Designing a small helical binder for a HicB family protein

How does a binder cover an oily patch that is surrounded by charge? This site on a HicB family protein places phenylalanines, tryptophans and a methionine among many acidic side chains. Burying the nonpolar groups is generally favorable, but any carboxylate that loses its water needs a polar partner in return.

The target sequence: MKYKYIVYVDDNFHFQDETERYRVGEFDSCDEALTVCKEIVDEYFERLEKGKSSFKELWDGYMLYGEDPFISTSDPECKFSAWDYAKERCMEFANQERPAD

The starting binder, 87 residues long: SREELIEEILRNLFGEPMQQEVRESVGEERAEEVMAELKAEMEARLEEVFAAAPEEMSPGEFLELILKIKEIWMEIKSGFRNWAQDQ

Structure prediction before any mutation:
Amino acid sequence: MKYKYIVYVDDNFHFQDETERYRVGEFDSCDEALTVCKEIVDEYFERLEKGKSSFKELWDGYMLYGEDPFISTSDPECKFSAWDYAKERCMEFANQERPAD
Amino acid sequence: SREELIEEILRNLFGEPMQQEVRESVGEERAEEVMAELKAEMEARLEEVFAAAPEEMSPGEFLELILKIKEIWMEIKSGFRNWAQDQ
């Protein structure tokens, strides 16, 4: 028996607009799906300068402009929280010392 | 009005994408009941948030309200997904 792992992305909540969701793809393993979800969250952070913003500024920005990937699967051992992952990324970016001393 | 804004938020959050997610997770027979429970939980949280908010809001206060609403929604979605995956 093989599980399937489908990755979706929510362009989550807007006051004035309907929530949109798109399907990224179907994968044969949890590790592949996890890698894709992390890459999607990381795309938000790739252009940011480490050490420039506070954690609150980074987290607020992700909540406003980031994406919320999730894995649709019946495999009970395959769980991913984009929210938890993005918080860890925010902490990493906030804790970096500024290079311009 | 506040009531109209809450209704609009709920309509946007519980549109077809979320309805489909619930149906896929719990089956069509249970989907209506589960959707109603999620909607009631979100509505109750929205009423608390708006009751605590100033009637007139600066742009900064409005931004903080939006961010709080998004945090609540993320919590509800995460809780549902974890619960459904464990069924």
């Amino acid at each position: 028996m093989k599980y399937k792992y489908i990755v979706y992305v929510d362009d989550n909540f807007h006051f004035q607009d309907e929530t949109e969701r798109y399907r990224v793809g179907e994968f044969d393993s949890c590790d592949e799906a996890l890698t894709v979800c992390k890459e999607i969250v990381d795309e938000y952070f790739e252009r940011l300068e480490k050490g420039k913003s506070s954690f609150k500024e980074l987290w607020d920005g992700y909540m406003l402009y980031g994406e919320d990937p999730f894995i649709s699967t019946s495999d009970p051992e395959c769980k991913f929280s984009a929210w938890d992952y993005a918080k860890e990324r925010c902490m990493e970016f906030a804790n970096q010392e500024r290079p311009a001393d | 009005s506040r009531e109209e804004l809450i209704e609009e938020i709920l309509r946007n959050l519980f549109g077809e994408p979320m309805q489909q997610e619930v149906r896929e997770s719990v089956g069509e027979e249970r989907a209506e009941e589960v959707m109603a429970e999620l909607k009631a939980e979100m509505e109750a949280r929205l009423e608390e948030v708006f009751a605590a908010a100033p009637e007139e809001m600066s742009p900064g206060e409005f931004l903080e309200l939006i961010l709080k609403i998004k945090e609540i929604w993320m919590e509800i979605k995460s809780g549902f997904r974890n619960w459904a995956q464990d069924q």

The binder's first helix lies along a target loop carrying Phe13 and Phe15, and its second helix meets target Arg21. Its long fourth helix crosses target Met63, Leu64 and Trp83 and brings positive charges to target Asp10 and Asp68.

All structures and outcomes here are computed, and none has been checked by experiment. Each design is built from and compared with the best so far, called the reference, which at first is the starting binder. Edits always refer to binder residues.

1. Glu75Asp shortens a fourth-helix side chain that rests against target Trp83. The predicted effect is neutral, and the reference stays. Asp75 has no lasting contact, and binder Glu71 loses its hydrogen bond to target Trp59, while binder Met74 picks up target Asp68. Either the losses matter little here or the gain offsets them.

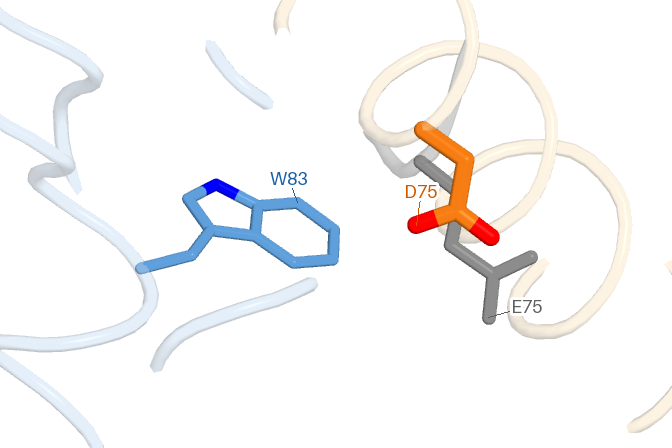
Glu75Asp beside target Trp83, with the old side chain in gray, the new one in orange and target residues in blue. Dashes in these pictures mark polar contacts in a single prediction; some don't hold up in repeat predictions, and the text doesn't count them.

2. Ser78Asp adds a charge at a fourth-helix position that has no consistent contact with the target. The prediction hardly moves, so the edit is dropped. Asp78 hydrogen-bonds to target Ser81, but binder Asn12 gives up a backbone hydrogen bond to target Thr19, perhaps making an even trade.

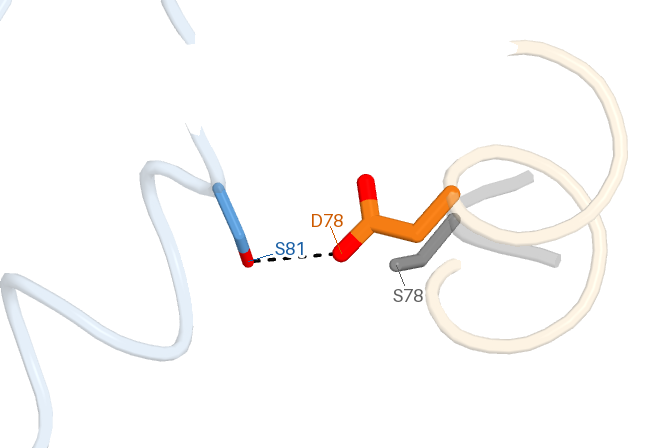
Ser78Asp with target Ser81.

3. Leu13Ile, Leu67Ile and Lys70Asn come together. In the first helix, Leu13 touches target Phe13. In the fourth, Leu67 covers target Asp60, Met63 and Leu64, while Lys70 lies against target Phe13 and Met63 and bonds to the former's backbone. The predicted effect is neutral, and none is kept. Ile13 slips off the target and Ile67 loses target Met63, but Asn70 bonds to the backbone of target Asn12 and Met63. These changes may cancel.

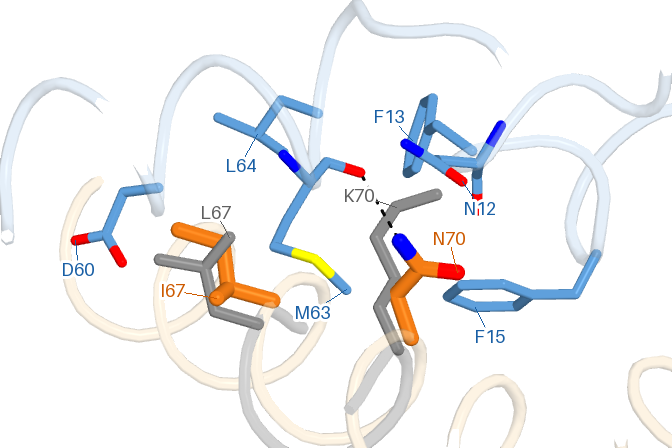
Lys70Asn and Leu67Ile among target Asn12, Phe13, Phe15, Asp60, Met63 and Leu64.

4. Leu67Ile and Lys70Asn return with Met74Leu, which replaces a fourth-helix methionine leaning on target Trp83. The predicted effect is positive, and this design becomes the reference. Leu74 spans target Met63, Asp68 and Trp83, Ile67 retains the old leucine's partners, and Asn70 bonds to the backbone of target Met63. Binder Ser78 also finds target Ser81. A branched leucine may fill this nonpolar space well, although the comparison with design 3 does not isolate it, since position 13 differs too.

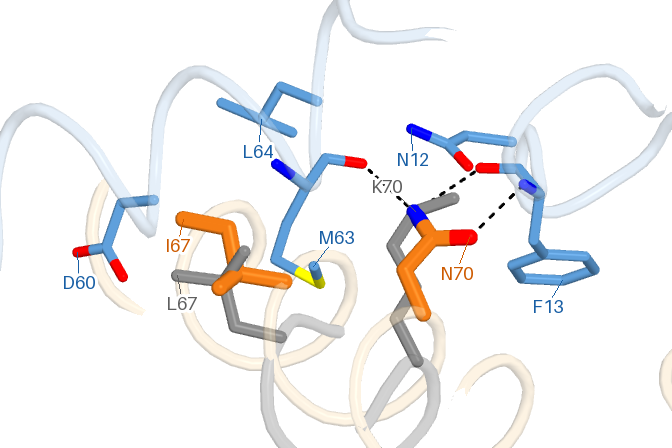
Lys70Asn and Leu67Ile near target Asn12, Phe13, Asp60, Met63 and Leu64.

5. Glu71Gln removes the charge from a fourth-helix residue that hydrogen-bonds to target Trp59 and touches target Met63 and Trp83. Its predicted effect is negative, and Glu71 stays. Gln71 holds only the methionine, and binder Ser78 and Arg81 lose their links to target Ser81 and Asp68. The carboxylate may help seat this stretch of helix against the tryptophans.

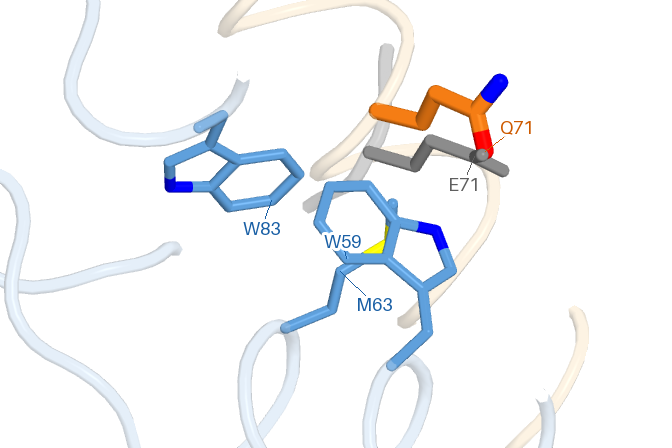
Glu71Gln with target Trp59, Met63 and Trp83.

6. Ile69Ala, Arg81Ala and Asp86Ser trim the fourth helix. Ile69 touches target Phe15, Arg81 lies on target Phe70 and forms salt bridges with target Asp10 and Asp68, and Asp86 pairs with target Lys79. The predicted effect is strongly negative, and the design is discarded. It cannot be placed reliably on the target, so there are no new contacts to read. Removing nonpolar cover and charge pairing together probably costs too much, though no single edit can be blamed.

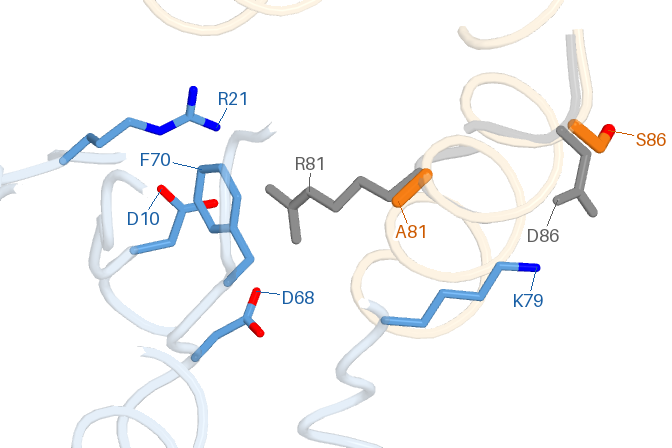
Arg81Ala and Asp86Ser, laid onto the reference's pose, with target Asp10, Arg21, Asp68, Phe70 and Lys79.

7. Ile9Met and Asn12Lys alter the first helix, and Ile67Val the fourth. Ile9 touches target Phe15, Asn12 runs along target Asp17, Glu18 and Thr19, and Ile67 covers target Asp60, Met63 and Leu64. Together they have a negative predicted effect and are dropped. Met9 and Lys12 both reach target Phe13, Val67 keeps the same partners, and binder Ser78 lets go of target Ser81. The contacts offer no clear explanation, though valine may fill its space less fully.

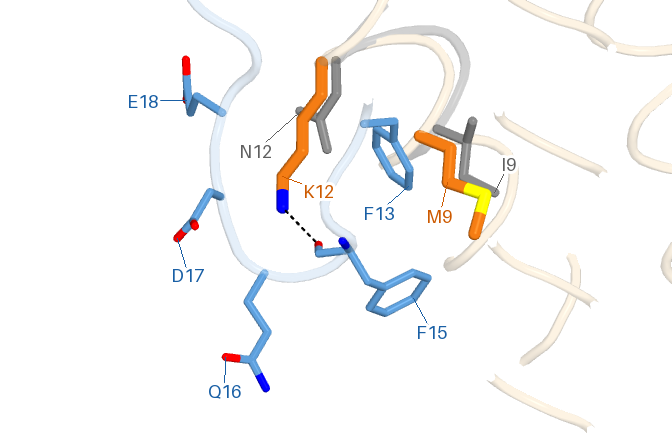
Asn12Lys and Ile9Met along target Phe13, Phe15, Gln16, Asp17 and Glu18.

8. Glu48Ala, Asn70Lys and Glu71Gln are combined. Glu48, in the third helix, makes no regular target contact. Asn70 touches target Asn12 and bonds to the backbone of target Met63, while Glu71 meets target Trp59, Met63 and Trp83. The predicted effect is negative, leaving the reference in place. Ala48 stays clear, and Lys70 extends to target Phe13 and Phe15. Gln71 keeps the bond to target Trp59 this time but again loses target Trp83. Given design 5, that edit could account for the decline.

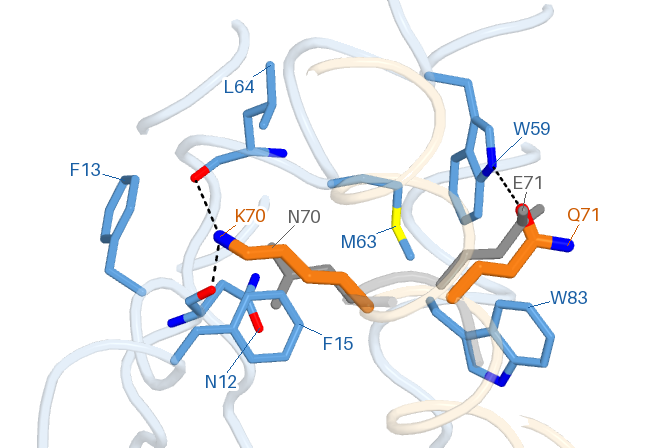
Asn70Lys and Glu71Gln near target Asn12, Phe13, Phe15, Trp59, Met63 and Trp83.

9. Ser78Asp is tried on the current reference, where the serine hydrogen-bonds to target Ser81. The predicted effect is positive, making this the new reference. Asp78 keeps that bond and also settles against target Trp83, despite the like charge of target Asp84 nearby. The same edit made no difference in design 2, so the intervening changes along this helix may position it better.

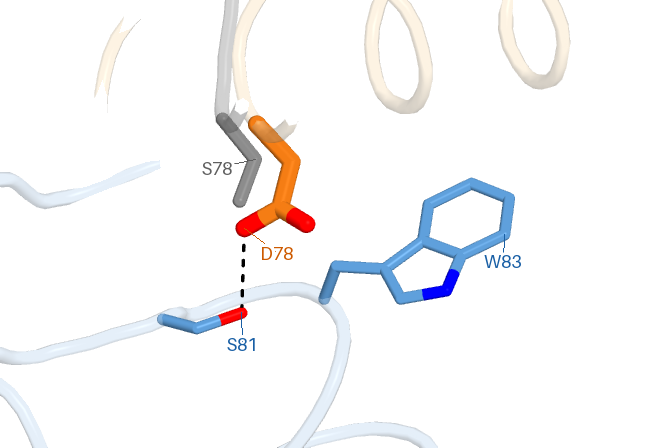
Ser78Asp with target Ser81 and Trp83.

10. Ile67Leu, Asn70Lys and Asp86Ser all fall in the fourth helix. Ile67 covers target Asp60, Met63 and Leu64, Asn70 bonds to the backbone of target Asn12 and Met63, and Asp86 pairs with target Lys79. A large negative effect is predicted, and the edits are rejected. Leu67 loses target Met63, Lys70 shifts its bond to target Phe13, and Ser86 only grazes the lysine. Binder Glu71 also parts from target Trp59. Losses at separate points along the helix probably add up.

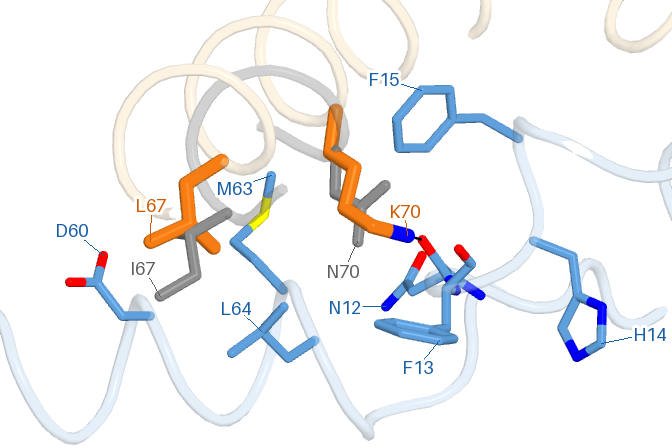
Asn70Lys and Ile67Leu between target Asn12 to Phe15 and target Asp60, Met63 and Leu64.

11. Met18Phe puts a ring on the second helix, where the methionine just brushes target Arg21. The predicted effect is neutral, and Met18 remains. Phe18 is equally marginal, apparently too peripheral to stack usefully with the arginine.

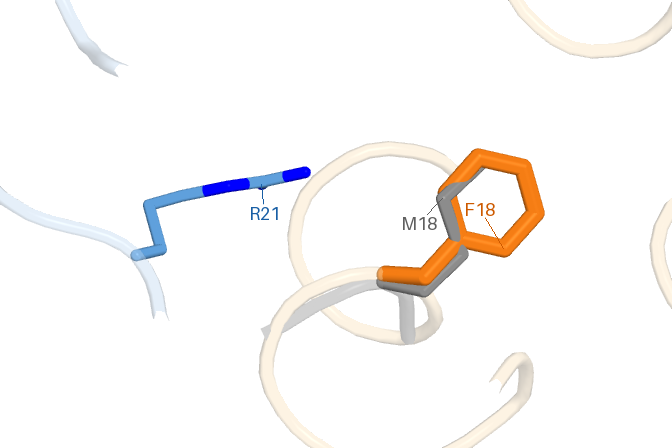
Met18Phe near target Arg21.

12. Asn82Gln lengthens a fourth-helix amide that has no settled partner on the target. The predicted effect is positive, and the edit joins the reference. Gln82 only skims target Lys79, which hardly explains the gain. Glutamine generally suits helices better than asparagine, so it may steady this end of the binder.

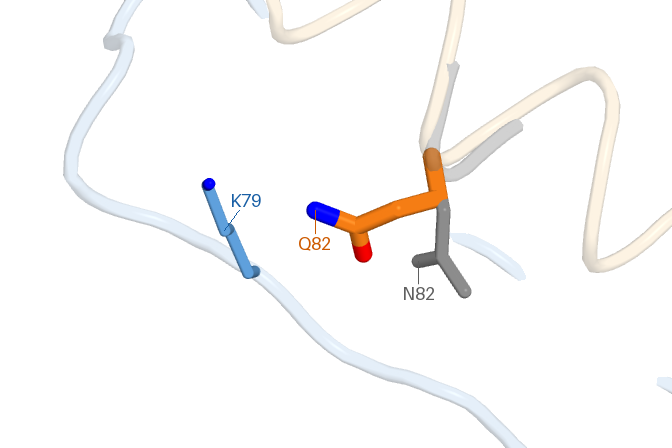
Asn82Gln near target Lys79.

13. Leu13Ile, Met18Phe and Ala51Glu touch the first, second and third helices respectively. Leu13 rests on target Phe13, Met18 grazes target Arg21, and Ala51 is off the interface. No real change is predicted, so the reference stands. Each replacement has the same contacts as its predecessor, or the same lack of them, which fits the neutral result.

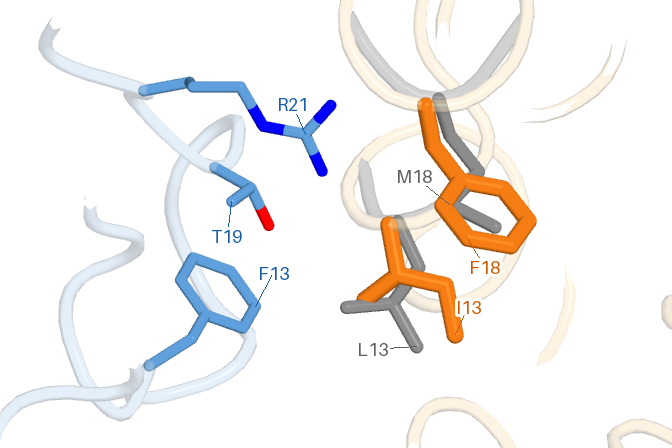
Leu13Ile and Met18Phe with target Phe13, Thr19 and Arg21.

14. Ile67Leu, on its own, moves the branch point of the side chain covering target Asp60, Met63 and Leu64. The predicted effect is negative, and Ile67 is retained. Leu67 loses target Met63, as in design 10, and binder Glu64 gains a salt bridge to target Lys56 while nearing the like charge of target Asp60. Leucine did reach the methionine in the starting binder, so isoleucine's advantage probably depends on its current neighbors.

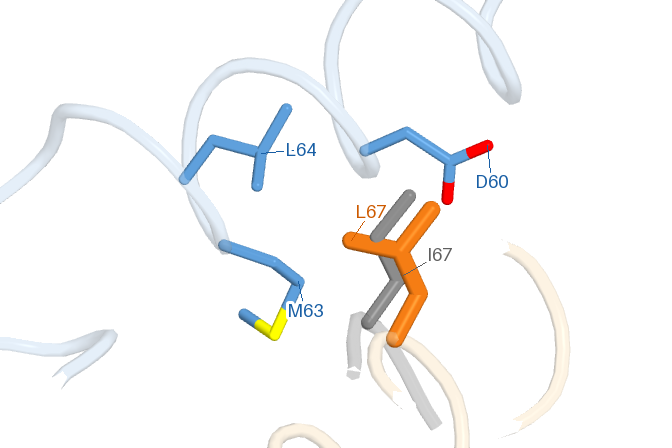
Ile67Leu against target Asp60, Met63 and Leu64.

15. Leu74Ile swaps isomers at the residue spanning target Met63 and Trp83. Here the predicted effect is strongly negative, and Leu74 stays. Ile74 touches both partners still, but binder Asp78 comes away from target Trp83. Branching next to the backbone may fit poorly here and nudge the following helical turn out of place.

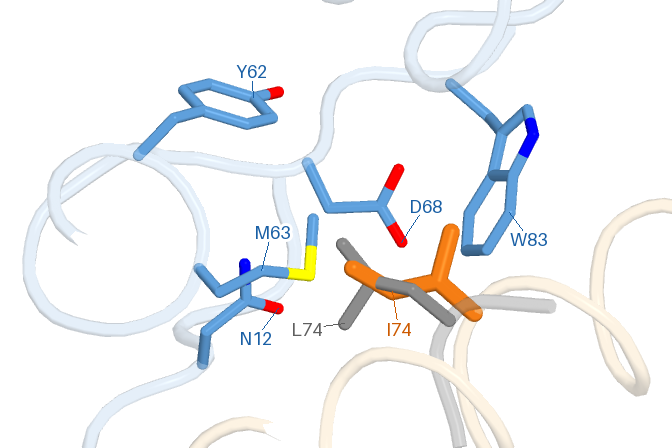
Leu74Ile among target Asn12, Tyr62, Met63, Asp68 and Trp83.

16. Asn12Ile, Glu21Asp and Leu65Phe are made at once. Asn12 bonds to the backbone of target Phe15 and Thr19 and lies along target Asp17 and Glu18. Second-helix Glu21 pairs with target Arg21 and touches target Phe70, while fourth-helix Leu65 has no stable contact. The predicted effect is large and negative, so all are dropped. Ile12 merely brushes target His14, Asp21 keeps its salt bridge but loses target Phe70 and nears target Asp10, and Phe65 adds no contact. Binder Pro17 leaves target Arg21, while the fourth helix picks up target His14. The loop seems to sit differently, plausibly for want of asparagine's amide, though that edit is not isolated.

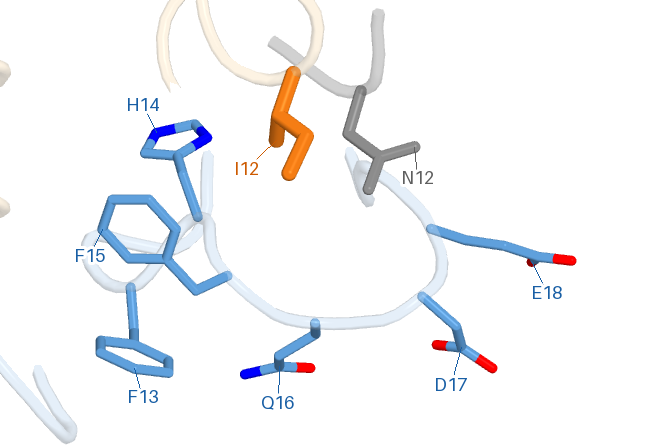
Asn12Ile beside the target loop from Phe13 to Glu18.

17. Leu13Ile is now tested alone, at the first-helix contact with target Phe13. The prediction is essentially unchanged, and Leu13 stays. Ile13 meets the same ring, suggesting that this position accepts either shape.

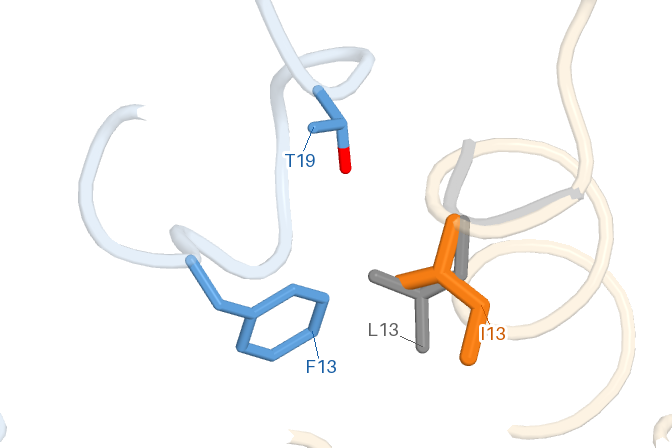
Leu13Ile with target Phe13 and Thr19.

18. Asp78Tyr replaces the small acid that bonds to target Ser81 and touches target Trp83. This has a strongly negative predicted effect and is not kept. Tyr78 contacts both residues and hydrogen-bonds to target Asp68, but the bond to the serine is gone. Its ring may be too bulky for a spot that accommodates serine and aspartate, and may crowd the salt bridges to target Asp68.

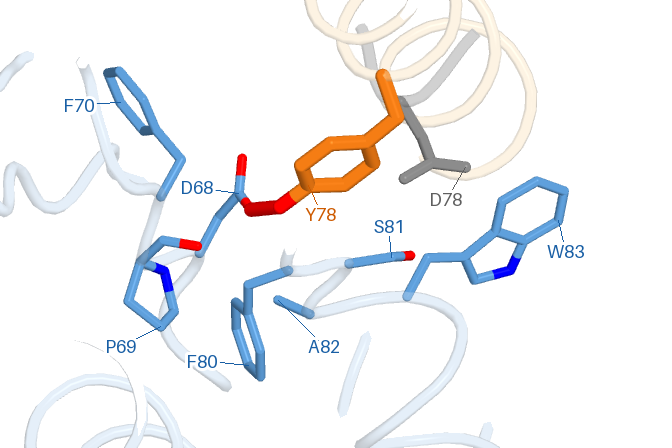
Asp78Tyr among target Asp68, Phe70, Ser81 and Trp83.

19. Phe62Trp, Leu74Tyr and Gln82Met all change the fourth helix. Phe62 rests on target Phe15, Leu74 spans target Met63 and Trp83, and Gln82 skims target Lys79. The predicted effect is strongly negative, and the reference holds. Trp62 keeps its partner, Met82 leans on the lysine, and Tyr74 additionally reaches target Asn12, Tyr62 and Asp68. Yet binder Ile69 loses target Phe15. The larger rings may overfill the interface, though the edits' effects cannot be separated.

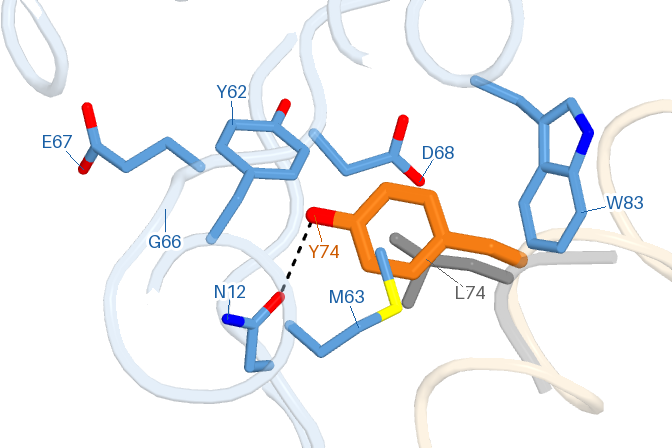
Leu74Tyr among target Asn12, Tyr62, Met63, Asp68 and Trp83.

The best design overall is design 12, carrying Leu67Ile, Lys70Asn, Met74Leu, Ser78Asp and Asn82Gln. Its interface is modelled with confidence and predicted to be far better than the starting one.

Its sequence: SREELIEEILRNLFGEPMQQEVRESVGEERAEEVMAELKAEMEARLEEVFAAAPEEMSPGEFLELIIKINEIWLEIKDGFRQWAQDQ

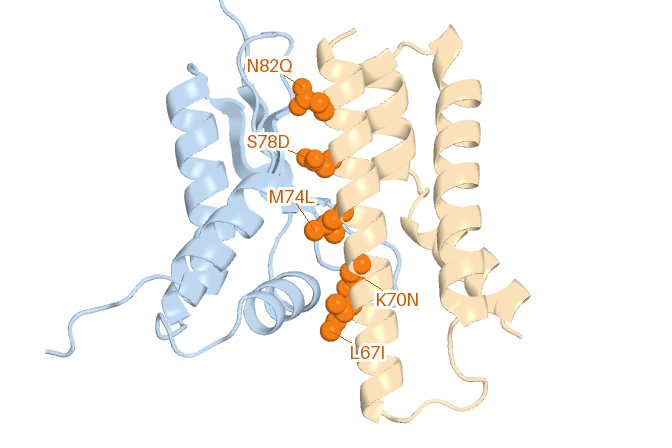
The final complex, with the target in pale blue, the binder in pale orange and side chains that differ from the start as orange spheres.

For this target, the predictions favor a closely fitted fourth helix across target Met63 and Trp83. Single edits support Ile67 over leucine, Leu74 over isoleucine and Glu71 over glutamine. Position 78 does best with a small hydrogen-bonding aspartate once its neighbors suit it, and position 82 prefers glutamine to asparagine. Asn70 supplies a bond to the target backbone, though its benefit was never tested alone.

Around that center, the favored design covers target Phe13 and Phe15 with nonpolar binder residues 9, 13, 62, 66 and 69, and holds the same loop with binder Asn12. It also matches charges: binder Lys77 and Arg81 face target Asp10 and Asp68, binder Glu21 faces target Arg21, and binder Asp86 faces target Lys79. These features were changed only in groups or not at all, apart from the tolerant position 13, so their individual worth is less certain.

The predictions argue against bulky rings at binder position 78 and probably 74, and against stripping several polar anchors at once. Extra contacts alone are no guide, since several designs that touch more of the target fare worse.